# Talking to a Striped Helical Surface: D104E to N98R on a Nanobody

The chemical problem here is a surface that offers a little of everything. The target is a DUF4375 domain-containing protein from Bacteroidota, a family whose name marks its function as unknown. The site is mostly helical. Greasy residues (Ile29, Leu43, Leu44, Phe137, Trp147) lie among lysines (Lys26, Lys30, Lys138, Lys146) and acids (Glu33, Glu132, Asp141, Glu145). A binder has to cover the grease without leaving charges badly matched.

Target sequence: MVKTQTNLIQADYNAESLRHIIIGLKNSIKTIEAIYSFDGIWLLEKSEPVFGMAFIAFQNYINTSIKDLFDSTANKITYYKIGPRLERFERSNAELIIGLANYLKHKDEGKLHSGTKNILNAFNLETSEMIEESPIFKGLDILDEKWDLIKIYEMIIDWRKELFALYLKESP

The binder is a nanobody, which reaches its target mainly through three loops, CDR1, CDR2 and CDR3.

Starting binder sequence: EVQLVESGGGLVQAGGSLGLSCSASGLTSVRFAWGWYRQAPGKQREFVARISFIGSIKYADTVKGRFTISRDNAKNTVYLQMNSLKPEDTAVYYCSSNTLNGEDYWGQGTLVTVSS

Backbone model:
């Protein structure tokens, strides 16, 4: 079955909803900056969960997009590898985003899953109790020098465009 | 009202050194990413150096090994130490800062002239 690209673009409510979520999280960061404007360590500690939630939102969008186009996430690892690249690491932006989201979901469980650890190791990221060494912040440095969540959102939208191109190529 | 003010610009002979600073006013003690940019006459503004929110530093290839960025969070000040200056380093130098939510601030610029 062939789906028209125009209909899928018009019907991609997930992208619009994700953008609203990201704007909301940026507003939350602004509030945290106002509250903790006099302590840089507290500012980082209070903002890390909010940046982390952005990665979880990106992960949900990525996985939902794969399911929406292919009716399955069985091949998700393959689809994480497409889209904008991080040339220095020979990995995609999507792979890093998935690794950071999984780190946040599971960092308090004592041991990370091997897939998450493999991704973090590929980016030379290690877990740490020191907030300035958080994989979330080091990952943000890799993705965008200003930690601009809208720029990261745009990278994921570009990833989705590549995913759709693969869908069209693979559809009879 | 947040204002960034650069200082330290001036005329220097090739091979010399010059230190720039940029102080922020109207800010409380917050954590920022800081950057230095420059614009030569008739050219587009180009990146020089940056220090991230967590202290990671990057330089443009044209200045690596000659320029050093540093910061003093307690004074809300960023510095650019420029050594081994060349005539092609002549430009207006701008500092920038940004907050965690991506708000950007720019200074007015300070002129650096490197004579041969």
């Amino acid at each position: 079955m062939v789906k028209t690209q125009t209909n899928l673009i018009q019907a991609d409510y997930n992208a619009e909803s994700l953008r609203h979520i990201i704007i909301g999280l940026k507003n939350s960061i602004k509030t945290i900056e106002a509250i903790y404007s006099f302590d840089g360590i507290w500012l980082l500690e209070k903002s890390e969960p909010v940046f982390g939630m952005a990665f979880i939102a990106f992960q949900n969008y990525i996985n939902t997009s794969i399911k929406d186009l292919f009716d399955s996430t069985a091949n998700k690892i393959t689809y994480y590898k497409i889209g904008p690249r991080l040339e220095r690491f020979e990995r995609s932006n999507a792979e890093l985003i998935i690794g950071l989201a999984n780190y946040l979901k599971h960092k308090d469980e004592g041991k990370l899953h091997s897939g998450t650890k493999n991704i973090l190791n590929a980016f030379n990221l290690e877990t740490s109790e020191m907030i300035e060494e958080s994989p979330i912040f080091k990952g943000l440095d890799i993705l965008d020098e200003k930690w601009d969540l809208i720029k990261i959102y745009e990278m994921i939208i570009d990833w989705r465009k590549e995913l759709f191109a693969l869908y069209l190529k693979e559809s009879p | 009202e947040v204002q960034l003010v650069e200082s330290g610009g001036g005329l220097v002979q090739a091979g010399g050194s010059l230190g720039l600073s940029c102080s922020a006013s109207g800010l409380t003690s917050v954590r920022f990413a800081w950057g230095w940019y420059r614009q030569a006459p008739g050219k587009q503004r180009e990146f020089v150096a940056r220090i991230s929110f967590i202290g990671s530093i990057k330089y443009a290839d044209t200045v690596k090994g000659r320029f050093t960025i540093s910061r003093d969070n307690a004074k809300n000040t960023v510095y650019l130490q420029m050594n081994s200056l060349k005539p092609e380093d002549t430009a207006v130098y701008y500092c920038s800062s940004n907050t965690l939510n991506g708000e950007d601030y720019w200074g007015q610029g300070t002129l650096v002239t490197v004579s041969s």

Numbering runs straight along each chain, not by an antibody scheme. Structures and outcomes alike are computed, not measured: a structure prediction model scores each interface, and the effect on binding is read from that.

At the start, binder Ile54 in CDR2 sits among Glu132, Phe137, Lys138, Asp141 and Trp147 of the target. Salt bridges flank it: Arg31 with Glu132, Arg50 with Glu145, Asp104 with Lys146. This design is the first incumbent, and each change is made on whichever design holds that title.

## D104E

What D104E produces, where the target is concerned, is much weaker predicted binding. The incumbent stays. Asp104, in CDR3, forms a salt bridge with target Lys146. Glu104 keeps the negative charge on a longer side chain, yet the model no longer settles on a confident placement. Charge alone is evidently not enough; the extra length may be what fits poorly.

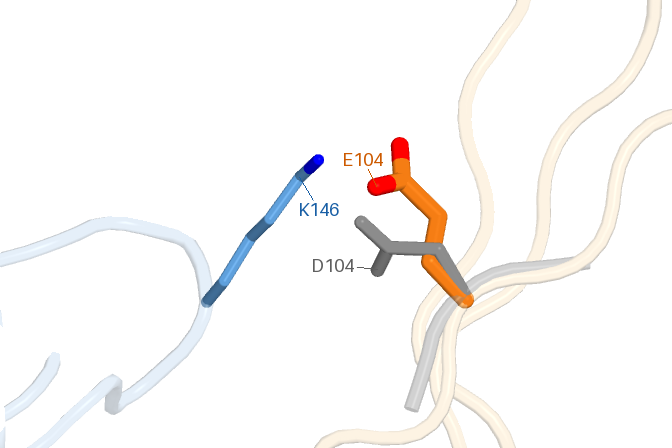
D104E, with the old side chain in gray, the new one in orange and target Lys146 in blue, the variant laid onto the earlier design's pose. In every panel, a dashed line is a polar contact in that particular model; some don't hold up in repeat predictions, and the text doesn't count them.

## N98Q

With N98Q introduced, the predicted affinity of the binder for the target falls sharply, so Asn98 is kept. In CDR3, the Asn98 side chain hydrogen-bonds to the backbone of Lys146 and rests against that residue. Gln98 has the same amide on a longer chain but holds no steady contact. The whole pose shifts, and Arg31 loses its salt bridge with Glu132. The added length is a plausible cause.

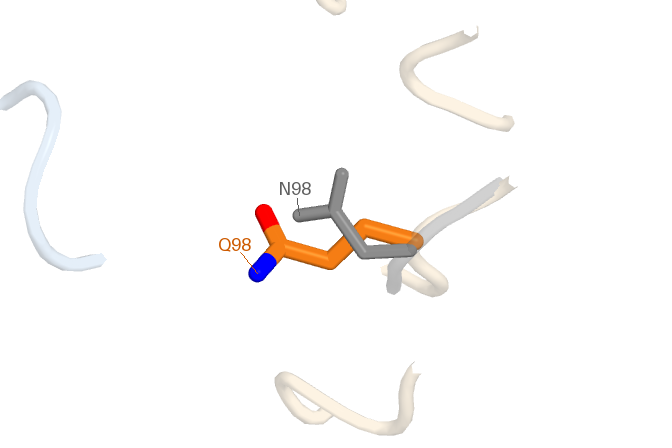
N98Q, with the old binder laid onto the new pose; no target residue is close enough to be drawn.

## R50G

Against the target, the R50G form is predicted to perform about on a par with the incumbent, which stays in place. Arg50, in CDR2, makes a salt bridge with Glu145 and a side-chain hydrogen bond to its backbone. Gly50 has no side chain and gives up all of it. Perhaps the attraction is largely offset by the cost of stripping water from two charged groups.

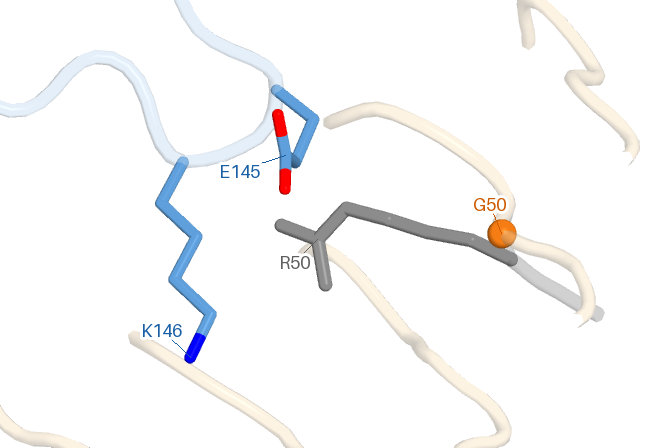
R50G, with target residues Glu145 and Lys146.

## L27I and V30S

What L27I and V30S together produce, where the target is concerned, is tighter predicted binding. Both changes carry forward in a new incumbent. Residue 27, in CDR1, has no steady target contact before or after. Val30, also in CDR1, packs only against Ser37. Ser30 touches Ser37 and Asp39, and its side chain hydrogen-bonds to the backbone of Tyr36, Asp39 and Gly40. A small polar group plausibly suits that exposed backbone better than a greasy one, but the pair is not separated here, so neither change can claim the gain.

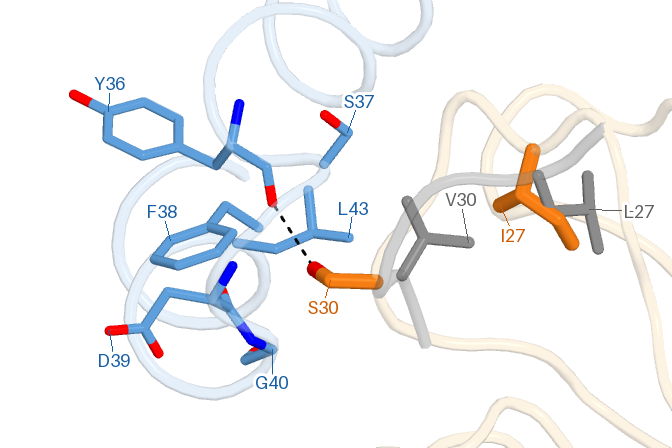
V30S and L27I, with target residues Tyr36, Ser37, Phe38, Asp39, Gly40 and Leu43.

## G102M

With G102M introduced, the predicted affinity of the binder for the target holds roughly steady, and Gly102 remains. This CDR3 glycine makes only marginal contact with Lys26. Met102 reaches Lys146 and Asp148, while neighboring Asn101 loses its contact with Ile29. One reading is that the new contact merely pays for the lost one; a flexible, greasy chain gains little beside charged groups.

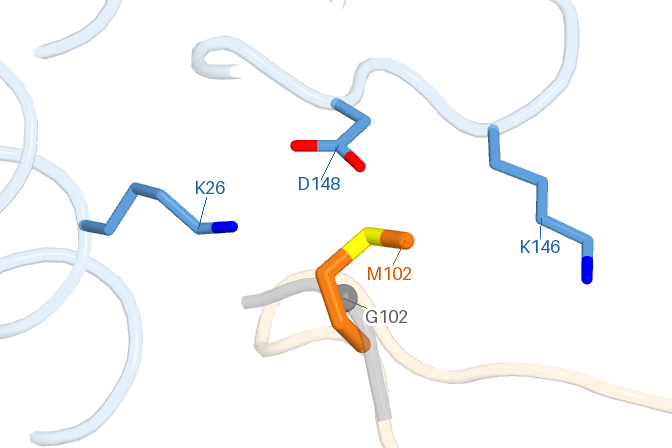
G102M, with target residues Lys26, Lys146 and Asp148.

## N101F

Against the target, the N101F form is predicted to perform better than the incumbent, and it takes over that role. Asn101, in CDR3, packs on Ile29 and Lys30, while its backbone hydrogen-bonds to Lys26 and Glu33. Phe101 keeps both backbone bonds and lays its ring against Lys26 and Lys30. A broad aromatic face can pack well on the long carbon chains of lysines, which probably accounts for the gain.

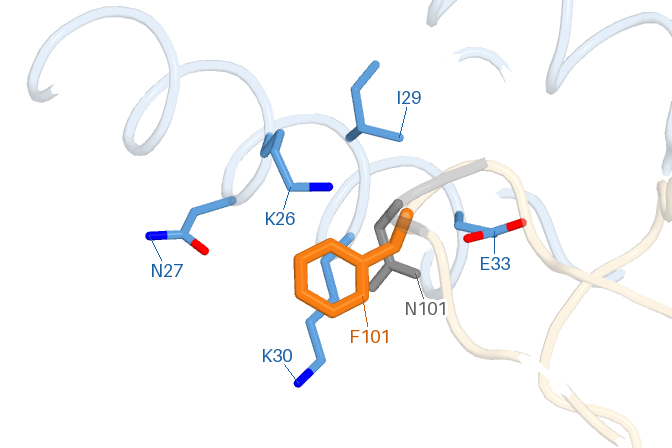
N101F, with target residues Lys26, Asn27, Ile29, Lys30 and Glu33.

## S29R and S30D

What S29R and S30D produce, where the target is concerned, is weaker predicted binding; both serines stay. In CDR1, Ser29 hydrogen-bonds to Glu33, and Ser30 bonds to the backbone of three residues. Arg29 turns up against Ser37 instead, and Asp30 keeps only the bond to Gly40. The likeliest reason is that two larger, charged side chains disturb a snug polar patch, though which one matters more is unresolved.

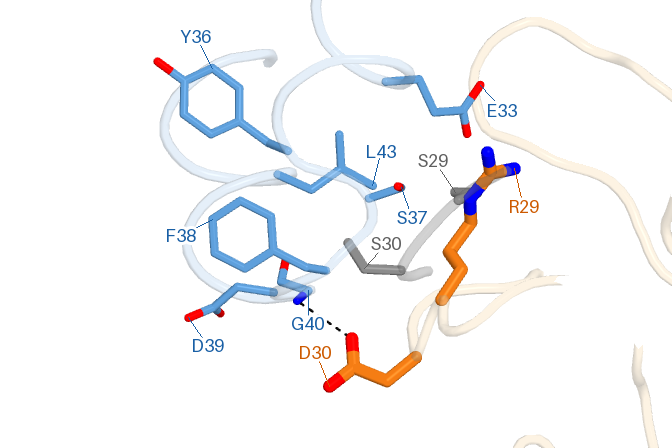
S30D and S29R, with target residues Glu33, Tyr36, Ser37, Phe38, Asp39, Gly40 and Leu43.

## F101D

With F101D introduced, the predicted affinity of the binder for the target falls a long way, and Phe101 holds its place. Asp101 still touches Ile29 and Lys30 but gives up the aromatic face and the backbone bond to Lys26. Its negative charge also lies close to that of Glu33, and this repulsion probably contributes to the loss. Nearby lysines do not rescue it: no salt bridge appears in the model.

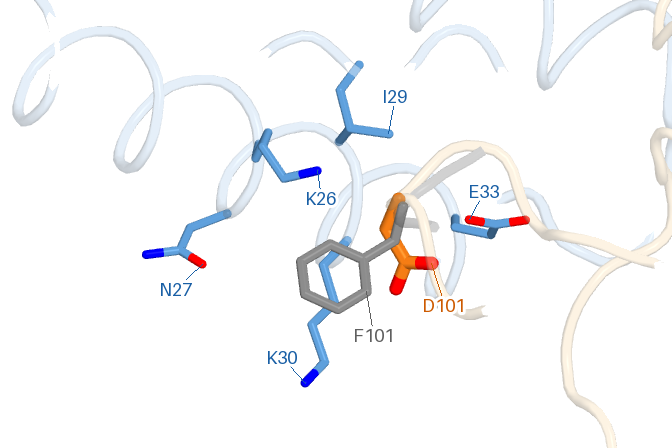
F101D, with target residues Lys26, Asn27, Ile29, Lys30 and Glu33.

## S30A

Against the target, the S30A form is predicted to perform about as well as the incumbent, so Ser30 is retained. Ala30 keeps the packing on Ser37 and Asp39 but loses all three side-chain hydrogen bonds to the target's backbone. Those bonds therefore look less valuable than they did when Ser30 arrived. Small size may matter more here than the hydroxyl.

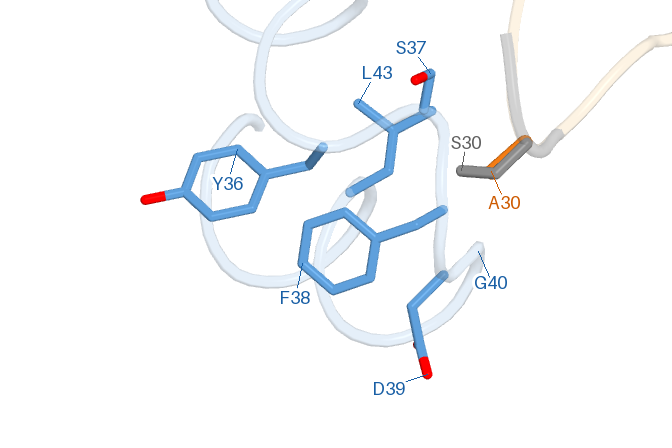
S30A, with target residues Tyr36, Ser37, Phe38, Asp39, Gly40 and Leu43.

## S52T and T99V

What S52T and T99V produce, where the target is concerned, is far weaker predicted binding, and the incumbent is unchanged. Ser52, in CDR2, hydrogen-bonds to Asp141; Thr99, in CDR3, packs on Glu33. Thr52 keeps a hydroxyl but adds a methyl, while Val99 swaps a hydroxyl for a methyl. Neither new residue is placed confidently, so the contacts can't say which change does the damage.

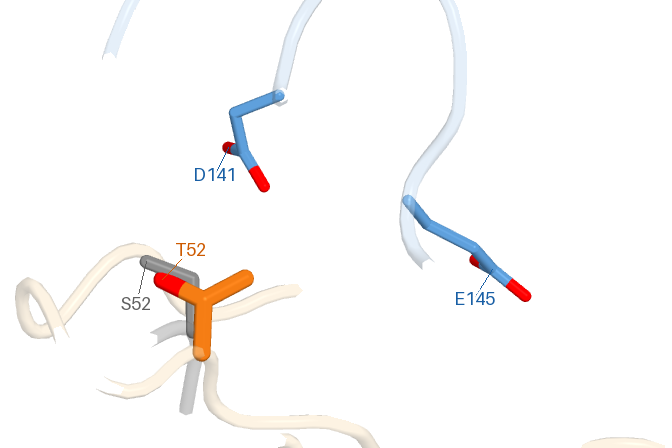
S52T, with target residues Asp141 and Glu145.

## S56H

With S56H introduced, the predicted affinity of the binder for the target drops steeply; Ser56 stays. This CDR2 serine hydrogen-bonds to Asp141. His56 keeps that bond and adds packing on Lys138, so locally it looks like an improvement. Elsewhere, Phe101 loses its backbone bond to Lys26, and Ser30 trades away some of its bonds. The bulkier ring may push the loops slightly out of register.

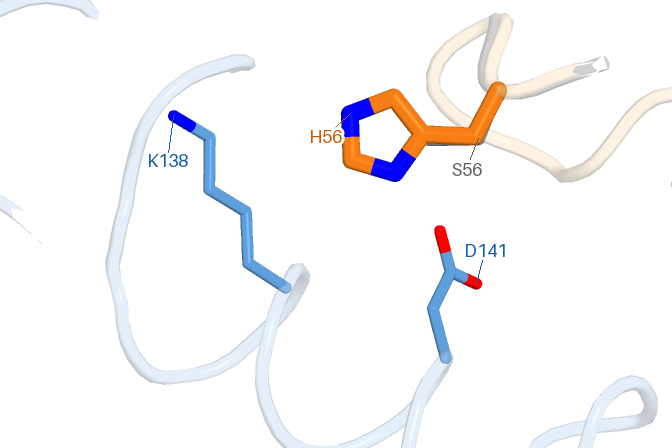
S56H, with target residues Lys138 and Asp141.

## I54M and F101P

Against the target, the form with I54M and F101P is predicted to perform far worse than the incumbent, which remains. The binder adopts a different pose: Met54 moves to Ile29, Glu33 and Trp147, and Pro101 to Ile41, Leu44 and Glu132. Proline's backbone has less capacity for hydrogen bonding, a likely handicap where Phe101 uses its own backbone twice. Met54 may share the blame.

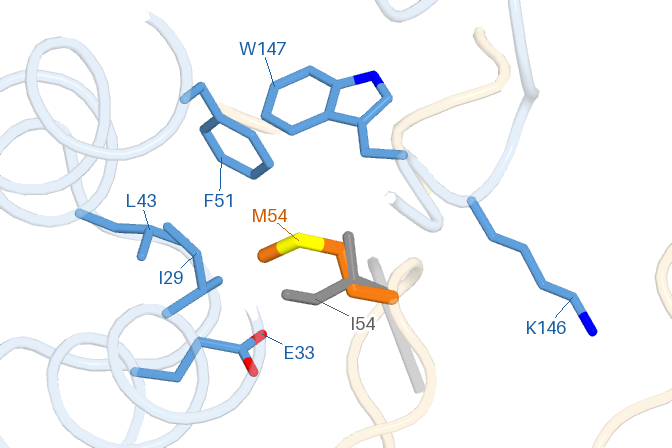
I54M, with the old binder laid onto the new pose and target residues Ile29, Glu33, Leu43, Phe51, Lys146 and Trp147.

## S29G and F101P

What S29G and F101P produce, where the target is concerned, is much weaker predicted binding, so neither is adopted. Gly29 has no side chain to replace Ser29's bond to Glu33, and Pro101 brings the same backbone handicap as before. Neither residue is confidently placed. Proline is now present in two poor designs, but each time with a partner, so the case against it is suggestive only.

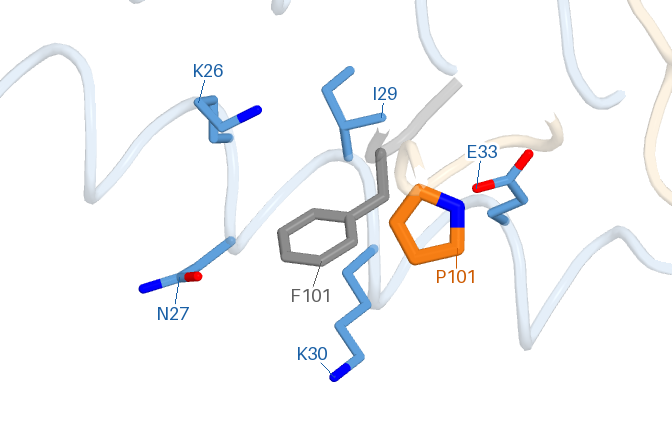
F101P, with the variant laid onto the earlier design's pose and target residues Lys26, Asn27, Ile29, Lys30 and Glu33.

## F53Q

With F53Q introduced, the predicted affinity of the binder for the target falls heavily, and Phe53 is kept. In CDR2, Phe53 packs on Lys146 and Trp147. Gln53 still touches Trp147 and even hydrogen-bonds to it, but loses Lys146. Arg31 picks up new contacts, without making up the difference. Losing an aromatic surface beside a tryptophan is the probable cost.

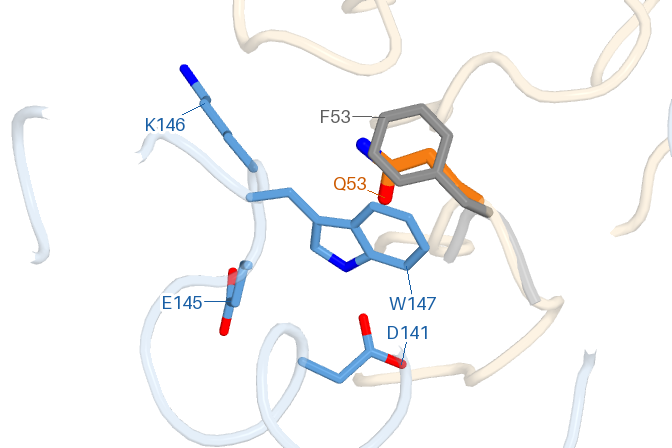
F53Q, with target residues Asp141, Glu145, Lys146 and Trp147.

## I54L and F101S

Against the target, the form with I54L and F101S is predicted to perform worse than the incumbent, which survives. Leu54 is as greasy as Ile54 but differently branched, and keeps only Phe137 and Trp147. Ser101 retains both backbone bonds and adds one to Glu33, yet has no aromatic face. Ser52 and Ser56 also lose Asp141. Reduced greasy contact is a fair inference, but the two changes can't be separated.

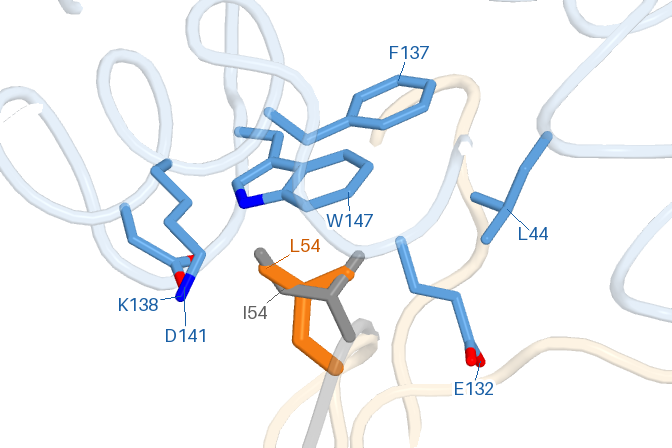
I54L, with target residues Leu44, Glu132, Phe137, Lys138, Asp141 and Trp147.

## S29A and D104F

What S29A and D104F produce, where the target is concerned, is weaker predicted binding, and the incumbent stands. Ala29 still packs on Glu33 but loses the hydrogen bond. Phe104 packs on Lys146 where Asp104 had a salt bridge. Thr99 gains a bond to Glu33, evidently too little to compensate. Loss of polar and charged pairing is the simplest reading, with the shares unknown.

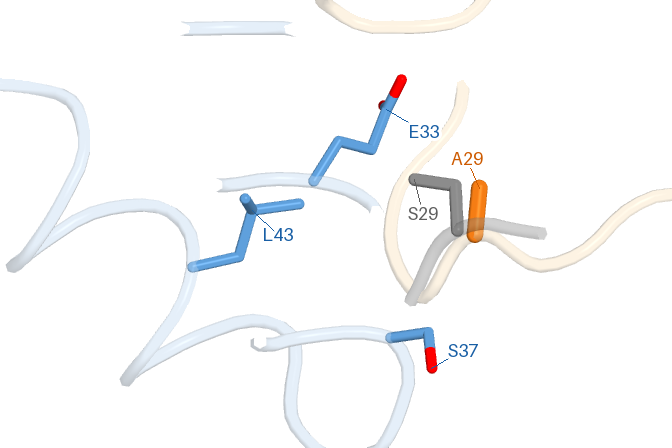
S29A, with target residues Glu33, Ser37 and Leu43.

## S29T and S30A

With S29T and S30A introduced, the predicted affinity of the binder for the target falls badly, leaving the incumbent untouched. Both positions lose steady contact with the target. S30A alone is nearly neutral, so suspicion falls on Thr29 or on the combination. Thr29 keeps a hydroxyl, which suggests that its extra methyl is the difficulty.

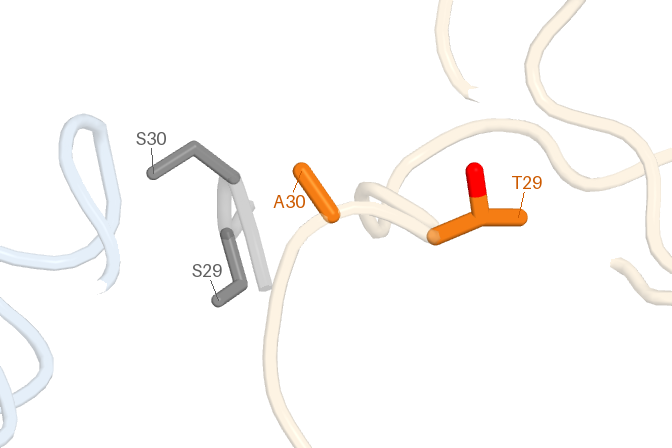
S30A and S29T, with the old binder laid onto the new pose; no target residue is close enough to be drawn.

## N98R

Against the target, the N98R form is predicted to perform far worse than the incumbent, and Asn98 stays. Arg98 still packs on Lys146, much as Asn98 does in this design, while Phe101 loses its backbone bond to Lys26. Like Gln98, Arg98 is longer than asparagine, and a shortage of room would fit both results.

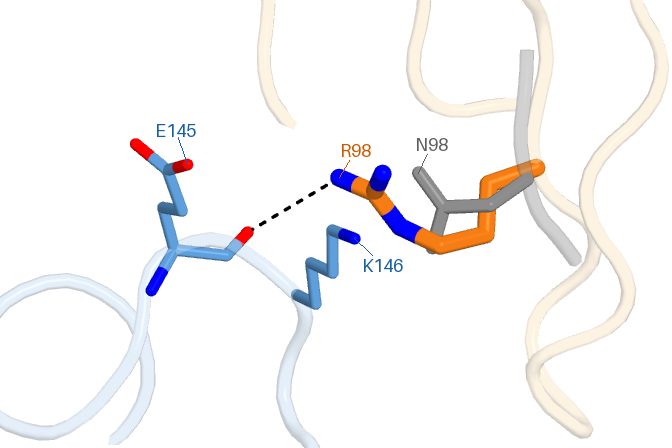
N98R, with target residues Glu145 and Lys146.

## The overall best

The overall best is the design carrying L27I, V30S and N101F. It is predicted to bind far better than the starting design, with a confidently modelled interface. Whether it binds in reality is unknown.

Final binder sequence: EVQLVESGGGLVQAGGSLGLSCSASGITSSRFAWGWYRQAPGKQREFVARISFIGSIKYADTVKGRFTISRDNAKNTVYLQMNSLKPEDTAVYYCSSNTLFGEDYWGQGTLVTVSS

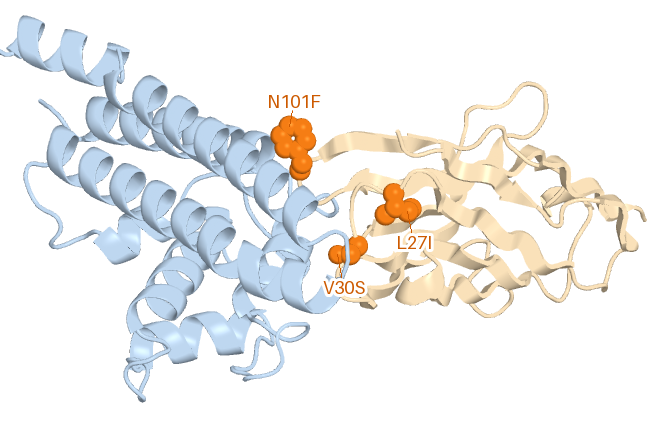
The whole final complex, with the target in pale blue, the binder in pale orange and the side chains that differ from the start as orange spheres.

## What this target wants from a binder

The predictions favor a greasy center with compact polar residues around it. Position 101 calls for a broad aromatic side chain over Lys26 and Lys30: Phe beats Asn, and Asp fails clearly. Ser and Pro also do poorly there, though only alongside other changes. Position 53 favors an aromatic against Lys146 and Trp147. Position 54 seems to favor Ile, but Met and Leu were only tried with a change at 101.

Near Lys146, the predictions favor Asn98 and Asp104 at exactly their present size. Longer Gln or Arg at 98 is costly, as is Glu at 104; Phe at 104 is doubtful, having come with S29A.

Facing Asp141, a small serine at 56 is favored over histidine, and Ser52 is probably best left alone. In CDR1, Ser29 beside Glu33 looks worth keeping, though every change there came with another. Position 30 accepts Ser or Ala about equally, so small size seems to be the main requirement.

Two cautions remain. A salt bridge is not automatically valuable: Arg50 could go at little predicted cost, at least in the starting design. Nor does a new contact guarantee a gain, as Met102 and His56 show. What the predictions disfavor most is extra length or bulk where the fit is already close, and negative charge brought up to Glu33.